Our target is NADH dehydrogenase I subunit F from Campylobacter.

Target sequence: MKLHRYEPCKKALCILDMPSINHKELFKDLNTEENFYISCIKDKAFKAKFFKCEIASISFVLALLAKFACDDFSHFDEGFLSAESCVGEEEISEILAFLKEAEFIVFDENLKHHQDYENIKFFLSFLARKFDLKLTCSNQKEDELKPCEFKGLQDLQNYDGLVVFKALLDDGFLHCSRQFLTLCKLNDKDEICINFEGKSINTKIILDENLQGTIAFLNFKDEGFAFKKVSVKRL

Starting minibinder: DRLGRLRRNKLGYQFFRVIRRFQRRIAELSGEEREEYERLLERVQKLFEKFQETDDEEEIDEIEEELEEFRAQ

Here is the predicted structure of the unmutated complex.
Amino acid sequence: MKLHRYEPCKKALCILDMPSINHKELFKDLNTEENFYISCIKDKAFKAKFFKCEIASISFVLALLAKFACDDFSHFDEGFLSAESCVGEEEISEILAFLKEAEFIVFDENLKHHQDYENIKFFLSFLARKFDLKLTCSNQKEDELKPCEFKGLQDLQNYDGLVVFKALLDDGFLHCSRQFLTLCKLNDKDEICINFEGKSINTKIILDENLQGTIAFLNFKDEGFAFKKVSVKRL
Amino acid sequence: DRLGRLRRNKLGYQFFRVIRRFQRRIAELSGEEREEYERLLERVQKLFEKFQETDDEEEIDEIEEELEEFRAQ
Repeated sequence: MKLHRYEPCKKALCILDMPSINHKELFKDLNTEENFYISCIKDKAFKAKFFKCEIASISFVLALLAKFACDDFSHFDEGFLSAESCVGEEEISEILAFLKEAEFIVFDENLKHHQDYENIKFFLSFLARKFDLKLTCSNQKEDELKPCEFKGLQDLQNYDGLVVFKALLDDGFLHCSRQFLTLCKLNDKDEICINFEGKSINTKIILDENLQGTIAFLNFKDEGFAFKKVSVKRL
Repeated sequence: DRLGRLRRNKLGYQFFRVIRRFQRRIAELSGEEREEYERLLERVQKLFEKFQETDDEEEIDEIEEELEEFRAQ
């Protein structure tokens, strides 16, 4: 499947996390009320219609779209897929209706680090062909997705607990909700150590009244999937 | 009230996901750790019952916030 650059003013289904922060140039072209986006984080600056899913559940959302778009996938277990992704048939029907009028699917380059990226590529290619859409990676490179075959969905990685999203912030502080602070038993502006995947980051935790839930934001160097299950301790 | 119904459906999915996770942990554990998750499961099931009985959006907001605490377990 050939990848194209996104063309401004074309209707797009966006699979992007915090495009206003992490994909600023592309966001400028996508930021209209006529677009849809699917993410586990609401981007308050993004005017597109938001469809919330669970962290890393996009493979299941794409499988649901394929299930209702084609009889070849009618055997997929809708109840299980919807429960794990928290996306139901009504939302899927609305996205499918939009795809009939869309011109692009735009996907996050970070998905290459998703555990089930091979099946994600399969479903993106399938949906793009089914609906005669152009497919764009968020890096805007004109490249090709390698041929892929559906290999059966992999179970979702467990992100229950405290999670950090790699956000391209102007500072190096951990920005979190009040609930996140309470769960960690920490105070605003505490000096902290964040641990994940055998790594440690020392920084300051900052309350952001606009954030909710158990996903906090941090600018840090890492080449993996943007969501990290973490532990956080006071220094 | 399509928006209200969609919100309730998504929160219902979140409850089912947490309950299923706790049930799986209970099946894998024994002793004191198992008993801890059994108590957590009972608490989240009571919260789910409260969710099913209410139409008050402010109460649903409180329930959603409480559910996030169980998701962190």

The structures and binding effects that follow may be plausible, but all are computed and none is measured.

We begin by changing the binder's Arg71 to His. This arginine, in helix 3, forms a salt bridge with the target's Glu54, and its backbone hydrogen-bonds to that of target Gly161. The modelled interaction gets weaker, so the starting design remains the current lead. The variant cannot be placed reliably, but histidine, shorter and mostly neutral, is probably a poor partner for the glutamate.

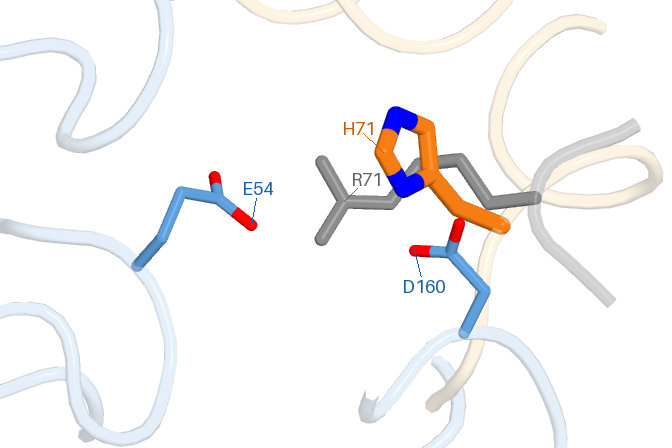
Arg71 to His, overlaid on the earlier pose, with the old side chain gray, the new one orange, and target Glu54 and Asp160 blue. In every panel, a dashed line is a polar contact in that particular model; the text counts only contacts that most of the models share.

Round two changes Lys10 to Arg, Arg17 to His and Arg20 to Lys, all in helix 1. Lys10 pairs with target Glu91 and hydrogen-bonds to the target backbone at Lys52 and Cys86. Arg17 bridges to target Glu54 and Asp160, and Arg20 to target Glu84. This combination comes out behind in the prediction, with no dependable pose. Losing charge at position 17 may matter, though any of the changes could contribute.

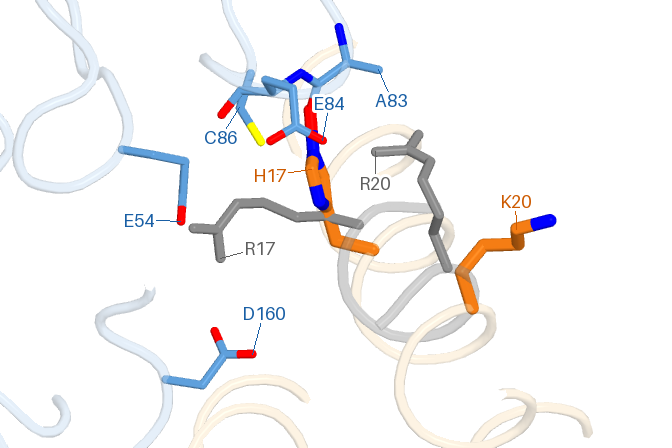
Arg17 to His and Arg20 to Lys, near target Glu54, Glu84 and Asp160.

Next come Lys10 to Arg, Tyr13 to Gly and Arg17 to Lys. Between the salt bridges of Lys10 and Arg17, Tyr13 lies against the target's Ser82, Ala83, Cys86 and Gly88. The modelled interaction weakens, and its geometry is uncertain. Every charge is preserved, which suggests that side-chain shape or helix stability also counts.

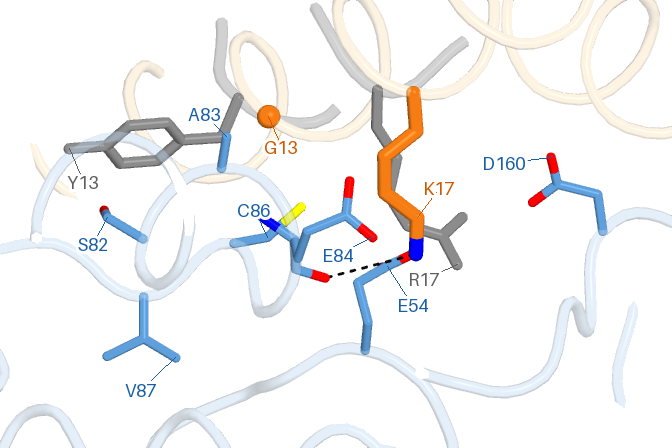
Arg17 to Lys and Tyr13 to Gly, with target Glu54, Ala83, Glu84 and Cys86.

Round four changes Arg17 to Ala alone. Besides making its salt bridges, this arginine rests against target Glu84 and hydrogen-bonds to its backbone. In the prediction, alanine comes out behind. We have no trustworthy pose, but a methyl group cannot pair with carboxylates, so this acidic patch probably favors a long, positive side chain.

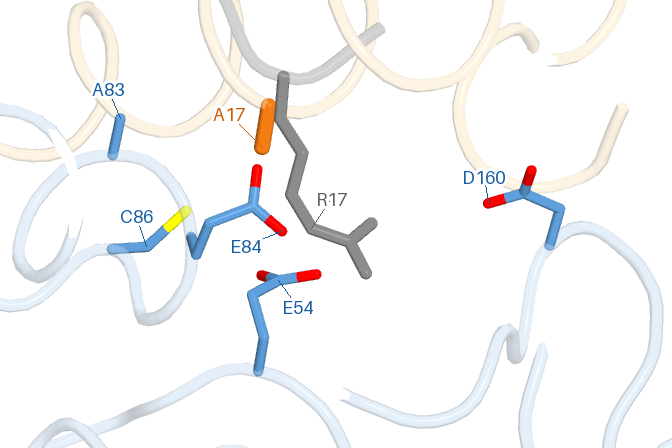
Arg17 to Ala, beside target Glu54, Glu84 and Asp160.

Now we take Arg17 to Thr, Arg20 to Lys and Ala72 to Val. Both arginines face that acidic patch, while Ala72, in helix 3, sits against target Leu183. The modelled interaction gets much weaker, and no clear placement emerges. Threonine removes a charge, and both it and valine are β-branched, which may unsettle their helices.

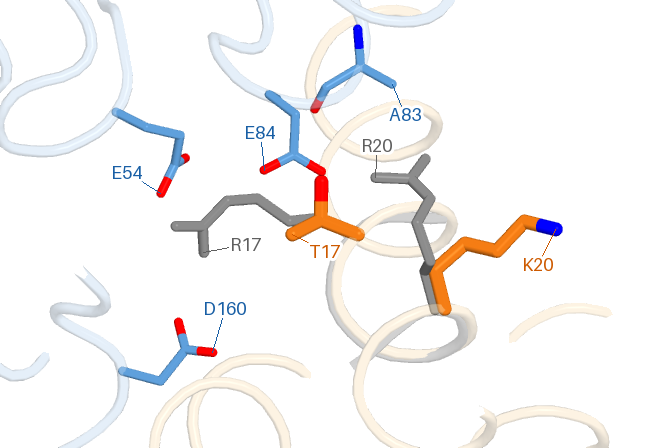
Arg17 to Thr and Arg20 to Lys, overlaid on the earlier pose near target Glu54, Glu84 and Asp160.

Round six brings Arg20 to Tyr, Arg21 to Lys and Arg71 to Pro. These arginines pair with the target's Glu84, Asp160 and Glu54, respectively. The variant comes out behind in the prediction, leaving the starting design as the current lead. Its contacts are unresolved, but lost positive charge and a helix-breaking proline are both plausible causes.

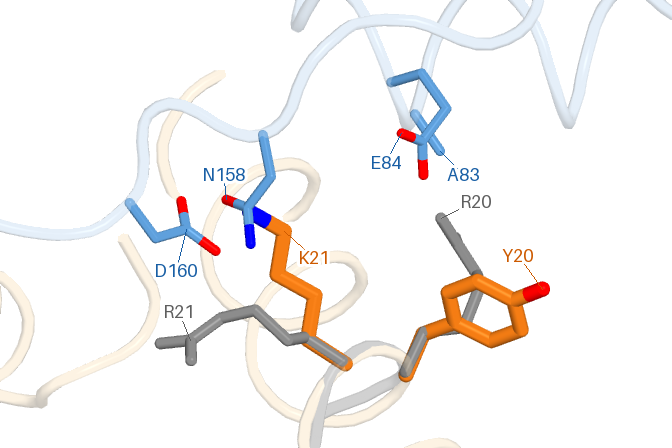
Arg21 to Lys and Arg20 to Tyr, overlaid on the earlier pose near target Glu84, Asn158 and Asp160.

In round seven we change Glu69 to Tyr, at a helix 3 position with no lasting target contact. The modelled interaction gets stronger, and this becomes the current lead. Tyrosine makes no steady contact either, so the contacts do not explain the gain. Removing a negative charge may help against an acidic surface.

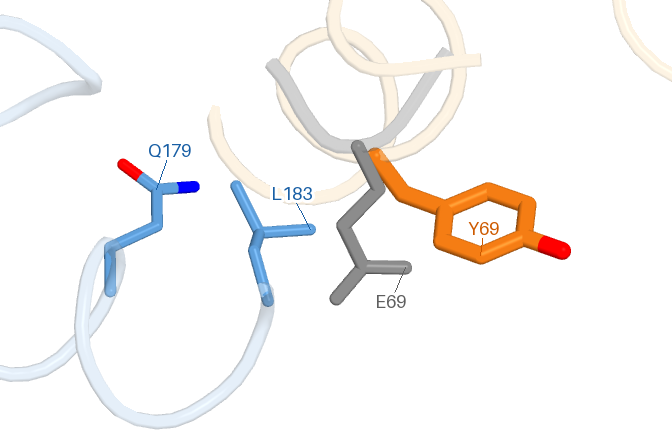
Glu69 to Tyr, with target Gln179 and Leu183.

Round eight combines Arg2 to Tyr, Arg17 to Lys and Tyr37 to Lys. Arg2, at the start of helix 1, pairs with target Glu90 and Glu94. Arg17 here bridges to target Glu54, Glu84 and Asp160, while Tyr37, in helix 2, has no regular target partner. The set comes out ahead in the prediction, and we keep it.

Tyr2 now rests on target Glu90 and hydrogen-bonds to Glu94, and Lys17 retains the bridge to target Glu54. The binder's Arg21 gains a salt bridge to target Glu84 and a hydrogen bond to Asn158. The acidic partners seem to be shared out differently, though no single change can take the credit.

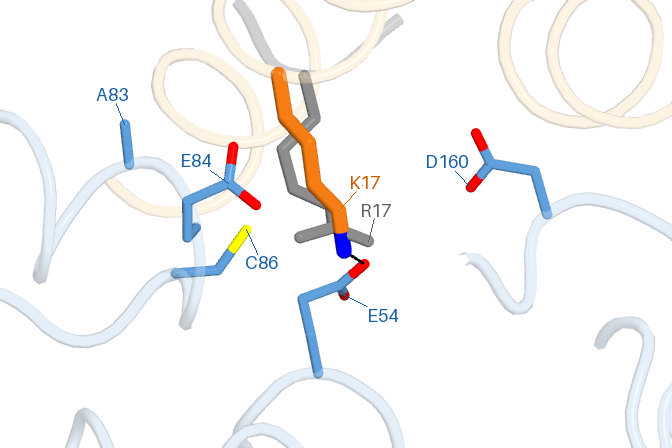
Arg17 to Lys, among target Glu54, Glu84 and Asp160.

Next is Glu64 to Ala, at another helix 3 position without a steady target contact. The modelled interaction strengthens, so Ala64 joins the current lead. It makes no new contact to account for this, but less negative charge or alanine's preference for helices might be responsible.

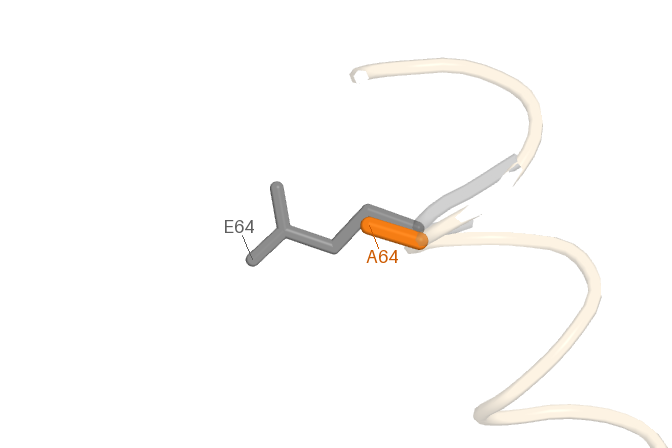
Glu64 to Ala, with no target residue close enough to draw.

Round ten changes Lys10 to Arg, Tyr13 to Gly and Glu42 to Ala. Lys10 and Tyr13 still meet the target loop around Cys86, while Glu42, in helix 2, makes no sustained target contact. This design falls far behind in the prediction and has no reliable pose. Arginine's broader tip may fit poorly where lysine meets the target backbone, and nothing is added to replace the tyrosine's packing.

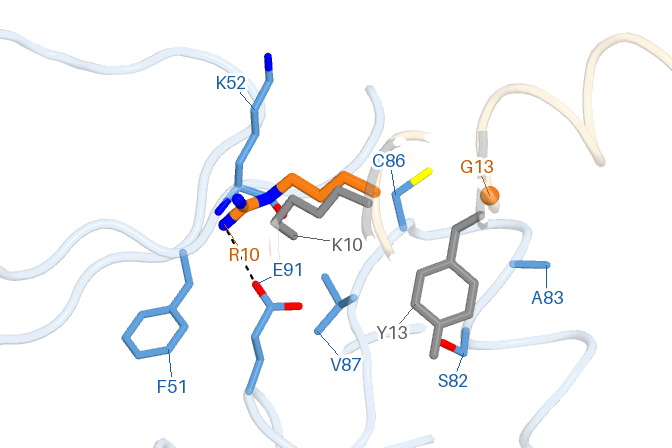
Lys10 to Arg and Tyr13 to Gly, near target Lys52, Ala83, Cys86 and Glu91.

Then we pair Asn9 to Val with Tyr13 to Gly. Asn9, in helix 1, has no steady partner on the target, whereas Tyr13 covers the stretch from target Ser82 to Gly88. The pair comes out ahead in the prediction and is carried forward.

Val9 packs against target Val87, while Gly13 only grazes target Ala83 and Cys86. Lys10 settles against that cysteine, Gln14 leaves it for a hydrogen bond to target Glu54, and Arg21 loses its recently gained contacts. The tyrosine ring is evidently dispensable here, perhaps because the new hydrophobic contact compensates.

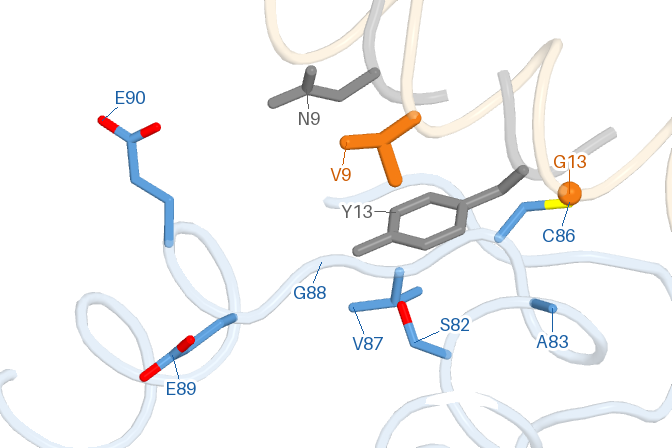
Tyr13 to Gly and Asn9 to Val, with target Ala83, Cys86 and Val87.

Round twelve changes Glu65 to Ile, Tyr69 to Asn and Arg71 to Lys in helix 3. The first two brush target Gln179 and Leu183, respectively, and Arg71 now bridges to target Glu54 and Asp160. The modelled interaction gets far weaker. Without a clear pose, we can only suspect disturbed salt bridges or the loss of the aromatic ring.

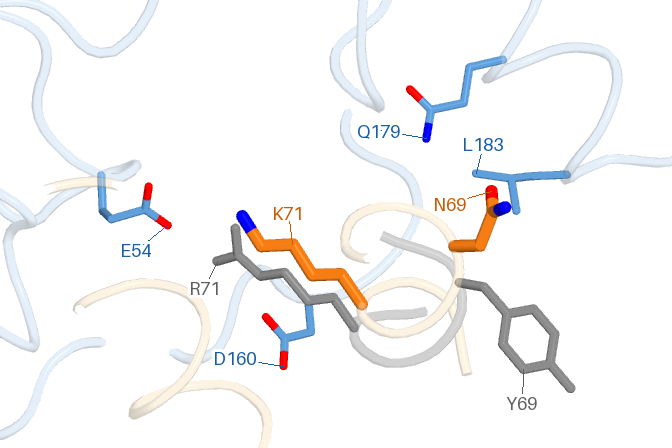
Arg71 to Lys and Tyr69 to Asn, near target Glu54, Asp160, Gln179 and Leu183.

We move to Lys10 to Arg, Arg20 to Met and Glu68 to Asp. Lys10 holds the target's backbone and Glu91, Arg20 lies on target Phe80 while pairing with Glu84, and Glu68 leans on target Gln179. The prediction puts this variant far behind, with its placement uncertain. Methionine cannot keep the salt bridge, and Arg10 again appears in a losing set, so either may contribute.

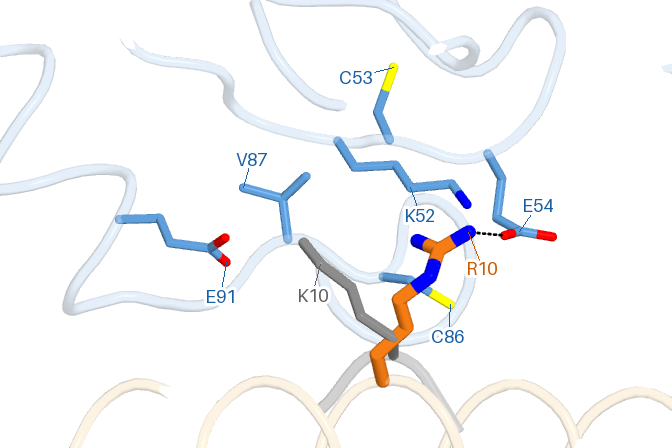
Lys10 to Arg, beside target Lys52, Cys86 and Glu91.

Round fourteen takes Tyr2 to Gln, Arg21 to Asn and Ala72 to Gln. Tyr2 contacts target Glu90 and Glu94, Arg21 pairs with target Asp160, and Ala72 lightly touches target Gly161 and Leu183. The result is a much weaker modelled interaction. The new contacts are unknown, but giving up both ring packing and a salt bridge is a likely cost.

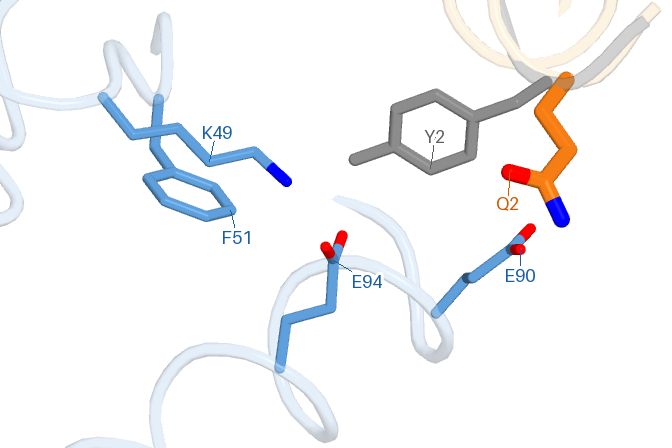
Tyr2 to Gln, overlaid on the earlier pose near target Glu90 and Glu94.

Now consider Lys10 to Gln, Gln14 to Tyr and Arg71 to Tyr. Lys10 pairs with target Glu91, while Gln14 and Arg71 both engage target Glu54. This set comes out far behind in the prediction, without a settled pose. Neutral replacements for the lysine and arginine probably leave acidic groups unpaired in separate parts of the site.

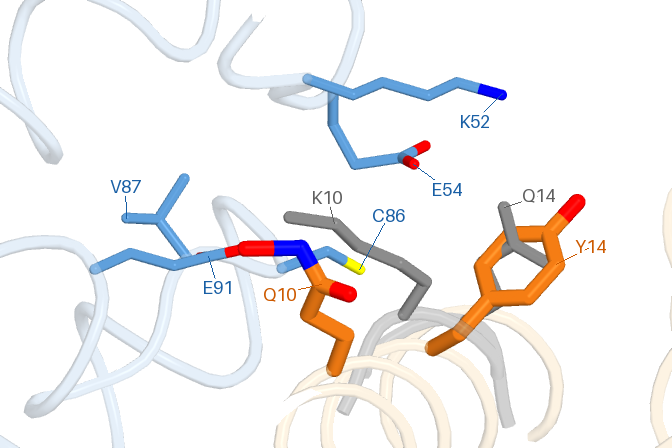
Lys10 to Gln and Gln14 to Tyr, with target Lys52, Glu54, Cys86 and Glu91.

Round sixteen isolates Arg71 to Lys, where arginine spans target Glu54 and Asp160. The modelled interaction becomes far weaker, so charge alone is not enough. No reliable pose is available, but lysine probably lacks the reach and the broad, flat tip needed to engage both carboxylates.

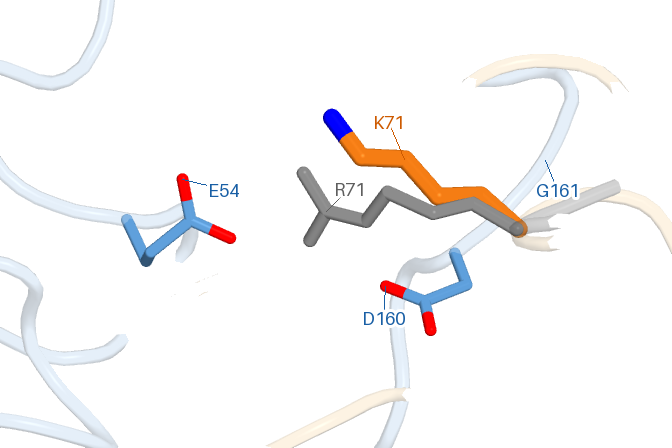
Arg71 to Lys, overlaid on the earlier pose beside target Glu54, Asp160 and Gly161.

Next we have Glu65 to Asp, Glu68 to Asp and Arg71 to Ile. Both glutamates touch target Gln179, Glu65 only faintly, and Arg71 holds the same acidic pair. The variant lands far behind in the prediction, so the current lead still dates from round eleven. Its geometry is unclear, though losing Arg71 could well be sufficient.

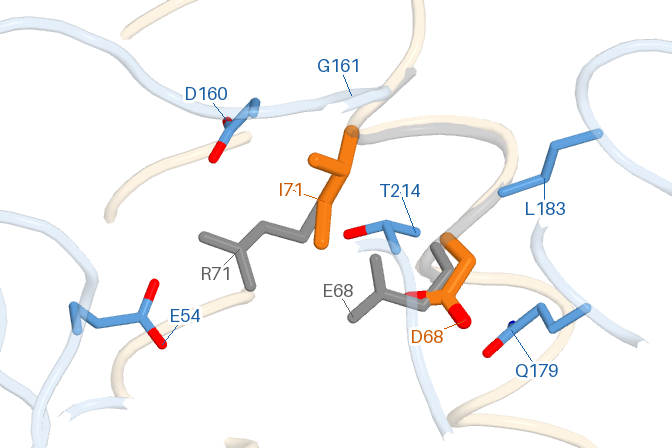
Arg71 to Ile and Glu68 to Asp, overlaid on the earlier pose near target Glu54, Asp160 and Gln179.

Round eighteen changes Leu6 to Val and Val18 to Leu in helix 1, and Glu68 to Phe in helix 3. Leu6 rests on target Glu91, Val18 grazes target Asp160, and Glu68 lies against target Gln179. The modelled interaction gets stronger, and we keep all three.

Val6 and Leu18 retain their predecessors' contacts, while Phe68 spreads across target Gln179, Leu183, Gly213 and Thr214. Arg71 regains its backbone hydrogen bond with target Gly161, although Val9 loses target Val87 and Gln14 its bond to target Glu54. Trading a negative charge for broader packing is a plausible explanation, but Phe68 is not tested alone.

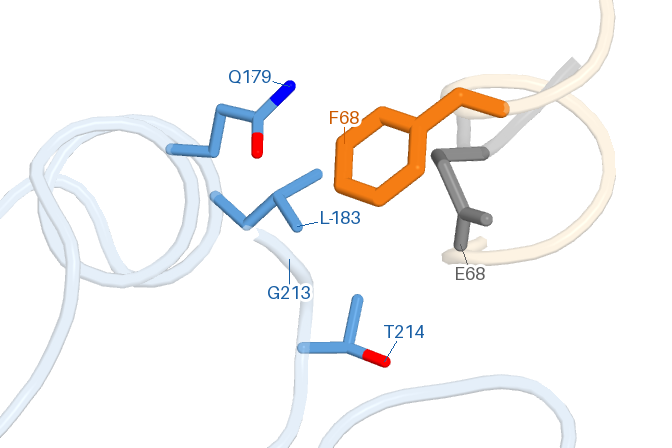
Glu68 to Phe, with target Gln179, Leu183, Gly213 and Thr214.

This gives the best design overall, far ahead of the start in the prediction: DYLGRVRRVKLGGQFFKLIRRFQRRIAELSGEEREEKERLLERVQKLFEKFQETDDEEEIDEIAEELFYFRAQ

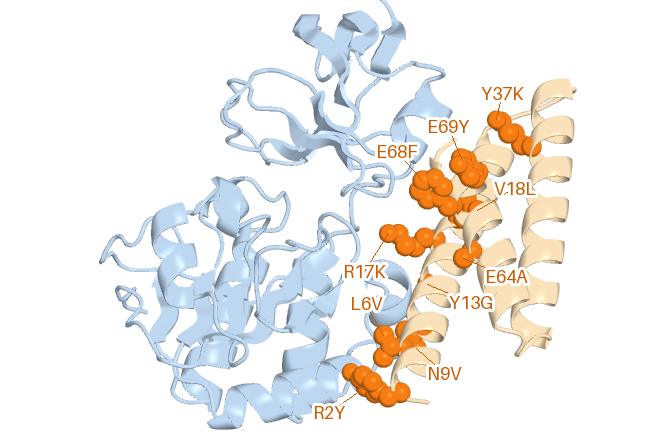
The whole final complex, with the target pale blue, the binder pale orange, and side chains that differ from the start as orange spheres.

So what does this target want? The predictions favor well-placed positive side chains facing its acidic surface. The clearest cases are binder position 71, where arginine pairs with target Glu54 and Asp160 and even lysine falls short, and position 17, where arginine or lysine can meet target Glu54. The binder's Lys10, Arg20 and Arg21 pair with target Glu91, Glu84 and Asp160, respectively, and look worth keeping, though they are only ever changed in combinations. Arg5, bridging to target Glu90, and Phe16, lying on target Phe80, Ala83 and Glu84, also belong to the interface but go untested.

Around these charges, the favored designs carry aromatic rings: Tyr2 against target Glu90 and Glu94, and Phe68 and Tyr69, beside a small Ala72, around target Leu183. They also shed the glutamates at binder positions 64, 68 and 69, and can do without a ring at 13 when Val9 is present. The predictions argue against replacing Arg71 or Lys10, putting a short or neutral residue at 17, and stripping positive charge from positions 20 and 21.